The starting design was a helical minibinder of 64 residues, modelled with its second and third helices against a DUF1942 domain-containing protein from Mycobacteriaceae.

Starting binder: GLDPNKLYTVKEMQEIFIKEFKISEKTLRKHLGKFIEENKGVKFRKYQIEKLMNQYKRFLEALQ

Target: MKIAIKTATAAVAAAGFAALGIACPTASASGGYPHIQKFGTPEDLVDGAGSIVQTWTVRDLRPSTDAIGWPVHGQLWQADATVKATRGTVTPIVSDMNARAANGQTYQDLALVASPRTVRAATIAQGNQSAGKLYFDVVGPPPDGVVYNAGGRDLLMWVR

A model of the two together, with the target as the first chain:
């Protein structure tokens, strides 16, 4: 029926970020994307088959004084992030993280910055986690949220 | 251009960056060596490579 198709369509938000279905969530249909929570709240990203669950937590979005070895055009900002392999083996896509301002302006995380302080993209075995910072070059209004956006689709958001 | 249905390795991404920005492998590794090492097992979709190319372009602009 059309209601089941709408439920599957909400879960199709997953198909937009998994060309081979590796990270395409299915069980995330228990709560359609985007998932919006306050900073500090764990949020699940489920692949399309439900066999892989990665859990992101983002907190402490603020201006940064860290020396990151990369020039910035605006003001450097940071957030603290944790990603856990809640189910299955997870290779996190750190470059999908963005800071977002109230006017909708988005600041891509500086994913090419690789330092001891940053969240690592290395594969995480089930039950383990990785933690580190995200950095943003804020060239406009100050951000008040962080968003995981895959292929133009907001999947996870943390707000104040 | 890039194939939206392909998953690219970090090695393939390096080749794309070298061609796009007309830089040597040595220069790219000087700038991105730690990123390359940390991402050896990572697969990238077209849109992710495009985001990273834009970020690297801004890095190169800031060096000039």
């Amino acid at each position: 029926m059309k209601i089941a198709i709408k439920t599957a369509t909400a879960a199709v938000a997953a198909a937009g970020f998994a060309a081979l279905g590796i990270a395409c969530p299915t069980a995330s249909a228990s709560g359609g994307y985007p998932h919006i929570q306050k900073f500090g709240t764990p949020e699940d990203l489920v692949d399309g088959a439900g066999s892989i669950v990665q859990t992101w937590t983002v907190r402490d979005l603020r201006p940064s004084t860290d020396a990151i070895g990369w020039p910035v055009h605006g003001q450097l900002w940071q957030a603290d992030a944790t990603v856990k392999a809640t189910r299955g083996t997870v290779t996190p896509i750190v470059s999908d993280m963005n800071a977002r301002a109230a006017n909708g302006q988005t600041y891509q995380d500086l994913a090419l910055v690789a330092s001891p302080r940053t969240v690592r993209a290395a594969t995480i075995a089930q039950g383990n986690q990785s933690a580190g910072k995200l950095y943003f070059d804020v060239v406009g209004p100050p951000p008040d949220g962080v968003v995981y956006n895959a292929g133009g689709r907001d999947l996870l958001m943390w707000v104040r | 251009g890039l194939d939206p249905n392909k998953l690219y390795t970090v090695k393939e991404m390096q080749e794309i960056f070298i061609k796009e920005f007309k830089i040597s492998e040595k220069t790219l590794r000087k700038h991105l060596g730690k990123f390359i090492e940390e991402n050896k097992g990572v697969k990238f979709r077209k849109y992710q490579i495009e985001k990273l190319m834009n970020q690297y372009k801004r890095f190169l602009e800031a060096l000039q």

Binder L32, F35, L52, Q55 and Y56 gathered around target L112, while binder F59 lay against target W70 and P71. Salt bridges joined binder E38 to target R120 and binder K51 to target D96. Binding was never measured; every structure and outcome here came from a prediction.

## Round 1

The first substitutions were F35→L/E38→G/Q48→L/A62→Q. The old residues met target A111 and L112, R120, I93, and P71, respectively. Predicted affinity was far lower, and the binder could not be placed reliably. Losing an aromatic ring and a salt bridge, with glycine loosening helix 2, may have been too much together.

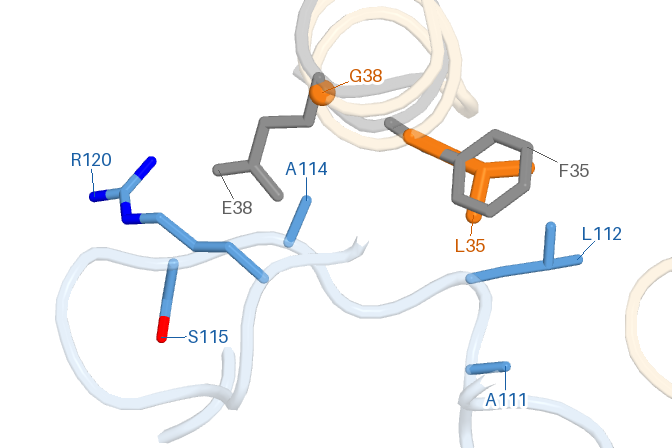
F35→L/E38→G overlaid on the earlier pose near target A111, L112 and R120, with old side chains gray, new ones orange and target residues blue. In every panel, a dashed line is a polar contact in that particular model; a bond that most other predictions lack is treated as absent in the text.

## Round 2

A62→I changed a helix 3 alanine that touched target P71. The variant was superior by the score and became the current lead. Isoleucine reached target V72 and H73 as well, suggesting that a larger nonpolar side chain covered this loop better.

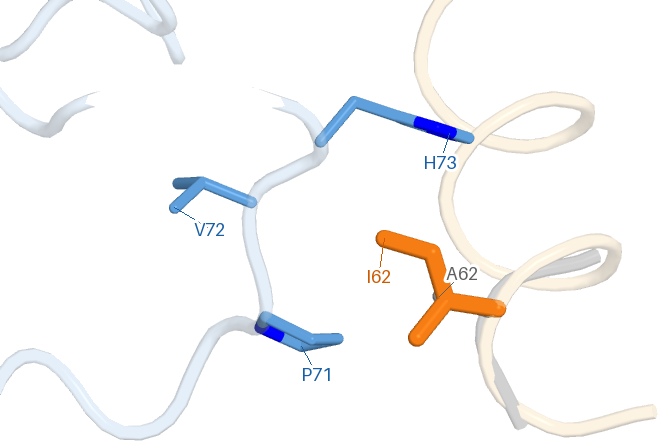
A62→I beside target P71, V72 and H73.

## Round 3

Y47→R replaced a helix 3 tyrosine that hydrogen-bonded to target D96 and rested on A150 and G151. Predicted affinity was essentially unchanged, so tyrosine stayed. Arginine made a salt bridge to target D96, perhaps just offsetting the lost ring packing.

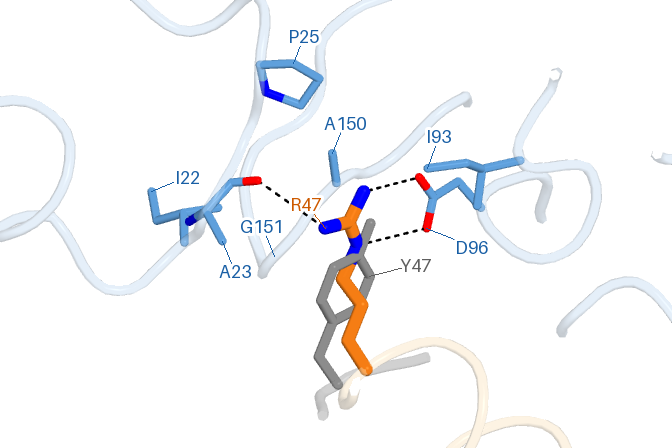
Y47→R near target D96, A150 and G151.

## Round 4

Next came L32→E/K34→G/R45→E. In helix 2, L32 leaned on target W70 and L112, and K34 grazed target A114; loop residue R45 had no stable partner. The result was far inferior by the score. The binder shifted, and E32 only brushed target L112. A charge probably suited that hydrophobic patch poorly, though the other substitutions may have contributed.

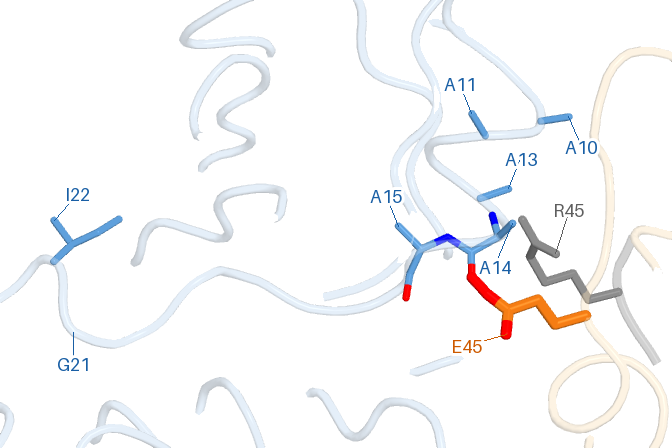
R45→E near target A13, A14 and I22.

## Round 5

E38→A/V42→D/K51→P/F59→Y altered the salt bridges to target R120 and D96, light contact with target T91 and A121, and packing against target W70 and P71. Predicted affinity came out much lower, with no trustworthy pose. Proline was a plausible culprit, since it removes the lysine's charge and tends to break helices.

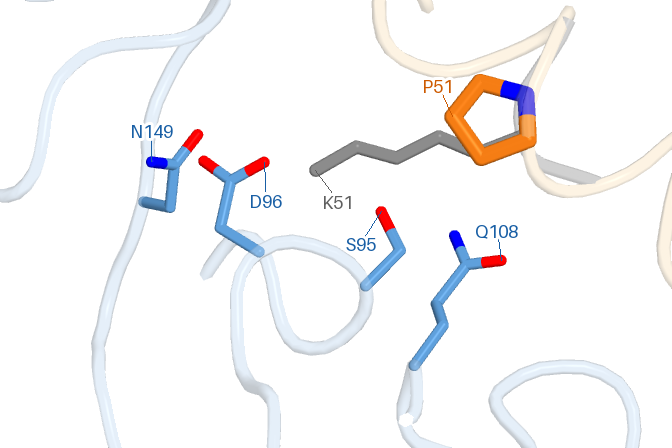
K51→P overlaid on the earlier pose near target D96, Q108 and N149.

## Round 6

In R45→S/R58→L/I62→A, R45 had no lasting contact, R58 engaged target H73 and D137, and I62 covered target P71 through H73. By the score, this was far inferior. The binder moved, L58 could not keep the salt bridge to target D137, and A62 fell short of target V72. The end of helix 3 had probably lost some grip.

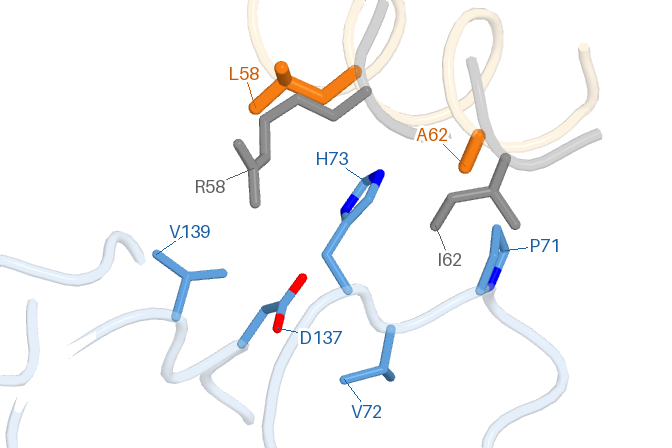
R58→L/I62→A beside target P71, V72, H73 and D137.

## Round 7

L32→M exchanged the leucine lying against target W70 and L112. Predicted affinity was lower. Methionine kept target L112 but lost W70, so the branched shape of leucine seemed to matter beyond hydrophobicity alone.

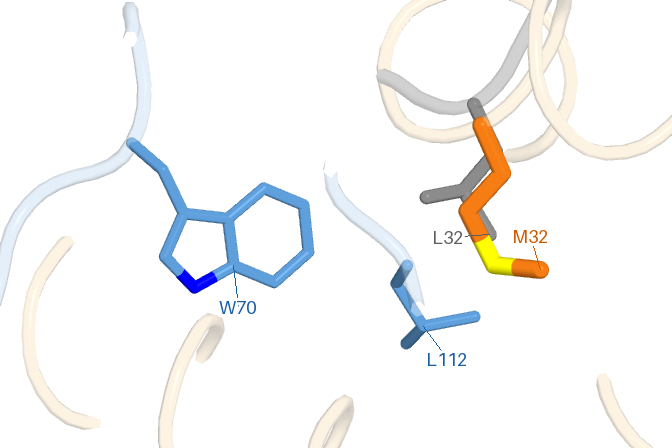
L32→M with target W70 and L112.

## Round 8

This round combined E38→A/R45→I/Y47→R/Q55→V. E38 had paired with target R120, Y47 with target D96, and R45 with nothing steadily. Q55, in helix 3, had hydrogen-bonded to the backbone of target D109, A111 and L112. Predicted affinity was higher, and all four entered the current lead.

In a shifted pose, V55 nestled against target W70, L110 and L112, and I45 against target F17 and I22. R47 formed a salt bridge to target D96, A38 made a backbone hydrogen bond to target R120, and binder N5 and L7 reached the target helix spanning A13 to L20. New nonpolar packing may have outweighed the lost polar bonds, though no single substitution could be credited.

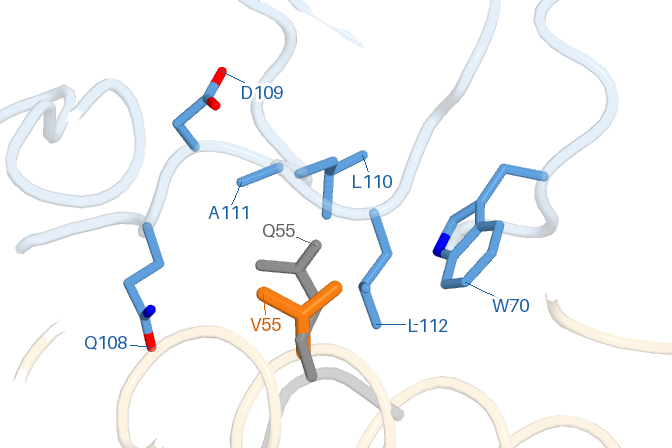
Q55→V among target W70, L110 and L112.

## Round 9

A38→G/K51→P/L52→V followed. A38 contacted target R120, K51 held target S95, D96, Q108 and N149, and L52 sat on target A111 and L112. The variant proved far inferior by the score and found no dependable placement. All three new residues favor helices less than the old ones, which may have compounded the loss of lysine's bonds.

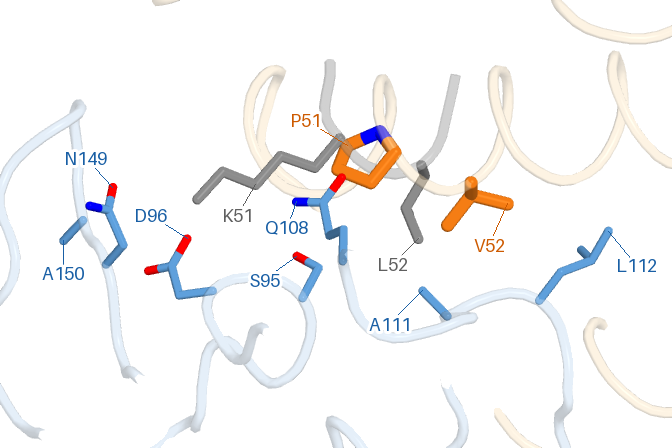
K51→P/L52→V near target D96, Q108, A111 and L112.

## Round 10

K43→R changed a loop lysine resting on target L20. The score hardly moved, and the substitution was not kept. Arginine touched the same leucine, presumably because both side chains offer a similar aliphatic stem.

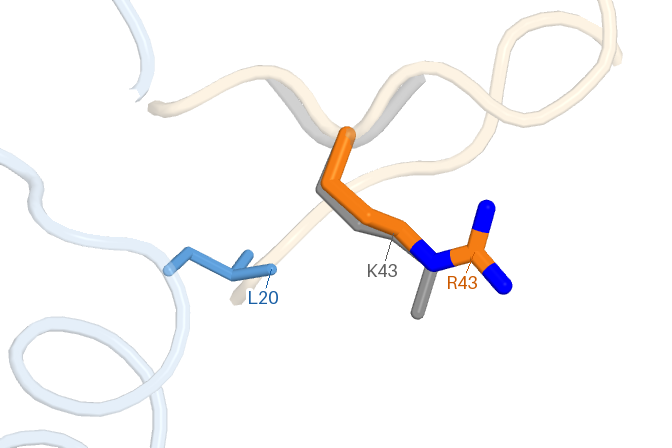
K43→R beside target L20.

## Round 11

V10→L/M13→L/R58→N involved two helix 1 residues without stable target contacts and the arginine paired with target D137. This design was superior by the score and took over as the current lead. Neither leucine engaged the target, N58 skimmed target H73, and binder N54 gained a hydrogen bond to target Q108. The contacts did not clearly explain the gain; better packing within the binder was one possibility.

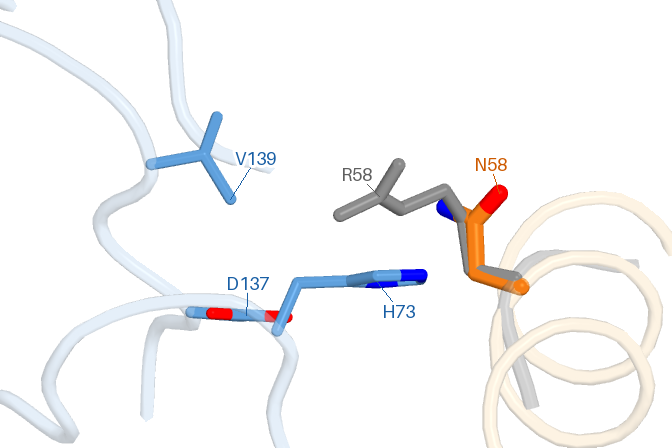
R58→N near target H73 and D137.

## Round 12

R47→Y/N54→K/V55→Q/I62→A lay entirely in helix 3. R47 had paired with target D96, N54 with target Q108, V55 with the patch around target L112, and I62 with target P71 through H73. Predicted affinity was far lower. Y47 and Q55 regained hydrogen bonds, but K54 had no steady partner, Q55 missed target W70, and A62 missed target V72. The added polar bonds apparently could not make up for the losses.

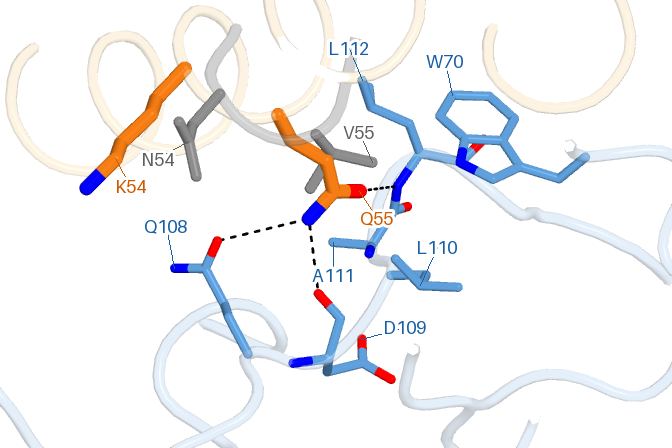
N54→K/V55→Q near target W70, Q108 and L112.

## Round 13

R47→V/Q48→T/I62→Q replaced the partners of target D96, I93 and the P71 loop. The score placed it far below the current lead, and its pose was uncertain. Likely liabilities included a lost salt bridge, adjacent β-branched residues in a helix, and a polar side chain at binder position 62.

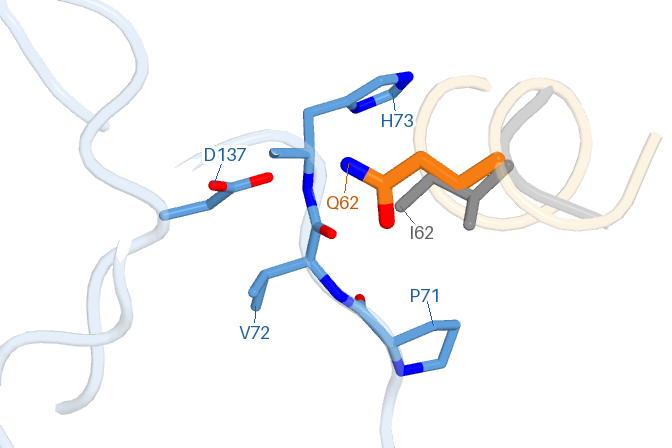
I62→Q overlaid on the earlier pose beside target P71, V72 and H73.

## Round 14

Before F17→V/K34→F/V55→L, binder F17 in helix 1 touched target L112, K34 grazed target A114, and V55 met target W70, Q108, L110 and L112. Lower predicted affinity followed. F34 settled on target A114, but V17 lost contact, L55 traded target W70 for A111, and binder N54 and Y56 lost their partners. The fit around target L112 had probably been disturbed.

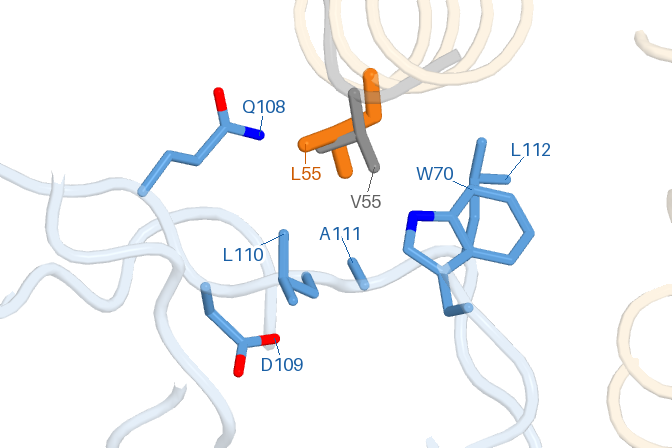
V55→L among target W70, A111 and L112.

## Round 15

With L7→T/F59→M/E61→D, the contacts at stake were L7 on target G16, F17 and L20, F59 on target W70 and P71, and E61 faintly on target H73. Predicted affinity stayed about level, and the current lead stood. M59 kept both partners while T7 and D61 disengaged, suggesting that the L7 and E61 contacts were dispensable.

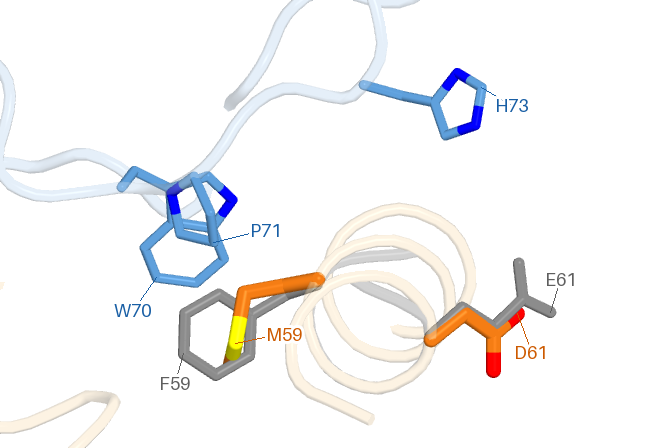
F59→M/E61→D beside target W70, P71 and H73.

## Round 16

L7→V/Q48→E/Y56→S/E61→R changed residues touching, in order, the target's F17 helix, I93, L112 and, lightly, H73. It was far inferior by the score, and no convincing complex emerged. Removing a ring from target L112 and putting a charge near target I93 were both possible causes.

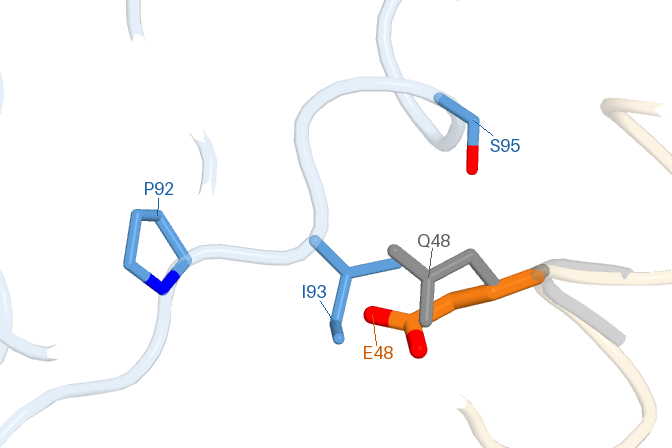
Q48→E overlaid on the earlier pose near target P92, I93 and S95.

## Round 17

In P4→V/F35→E/A38→T/I45→M, P4 and A38 had only glancing contacts, whereas F35 pressed on target L112 and I45 on target F17 and I22. Predicted affinity was much lower. E35 lay along target L112 to A114, M45 lost target I22, and binder V55 lost target L112. Placing a carboxylate against nonpolar residues was probably costly.

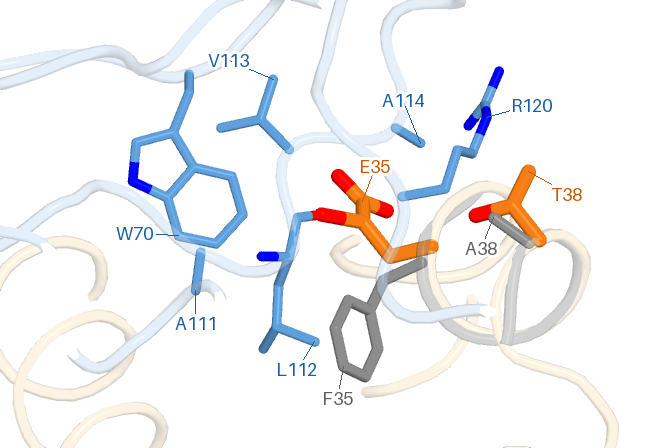
F35→E/A38→T near target L112, V113, A114 and R120.

## Round 18

L32→H/A38→S/I45→V/V55→S altered L32 and V55, both on target W70 and L112, along with the lightly engaged A38 and the I45 contact with target F17 and I22. The variant was far inferior by the score. H32 kept its neighbors, V45 lost target F17, and S55 hydrogen-bonded to target Q108 but left W70 and L110. More polar side chains seemed a poor match for this hydrophobic surface.

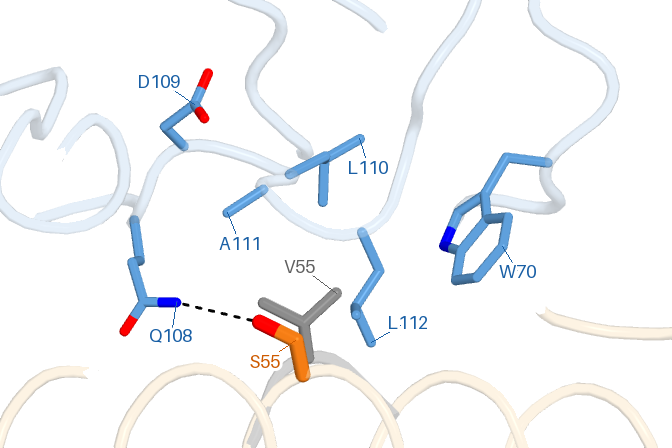
V55→S among target W70, Q108, L110 and L112.

## The best design and what the target favored

The best design came from round 11 and was far superior to the start by the score. It carried V10→L/M13→L/E38→A/R45→I/Y47→R/Q55→V/R58→N/A62→I, and its interface was predicted with confidence.

Final binder: GLDPNKLYTLKELQEIFIKEFKISEKTLRKHLGKFIEANKGVKFIKRQIEKLMNVYKNFLEILQ

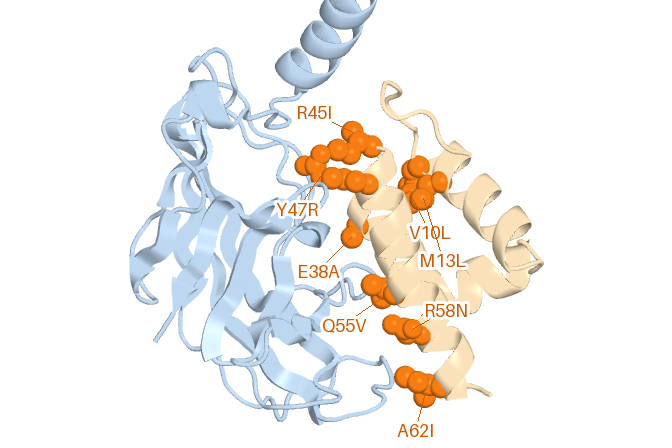
The final complex, with the target pale blue, the binder pale orange and side chains differing from the start as orange spheres.

The predictions favored a hydrophobic cluster around target L112 and W70, built from binder F17, L32, F35, L52, V55 and Y56. Single substitutions gave the clearest evidence: leucine beat methionine at binder position 32, and isoleucine beat alanine at 62, against target P71 through H73. Binder position 59 appeared to accept phenylalanine or methionine, and I45 covered a second nonpolar patch at target F17 and I22.

On the polar side, the favored designs met target D96 with binder K51 and either arginine or tyrosine at 47, while N54 in the best design bonded to target Q108. The things to avoid, inferred from combined substitutions, were charged or polar replacements in the hydrophobic cluster, proline or glycine in the contacting helices, and trading nonpolar packing for extra hydrogen bonds.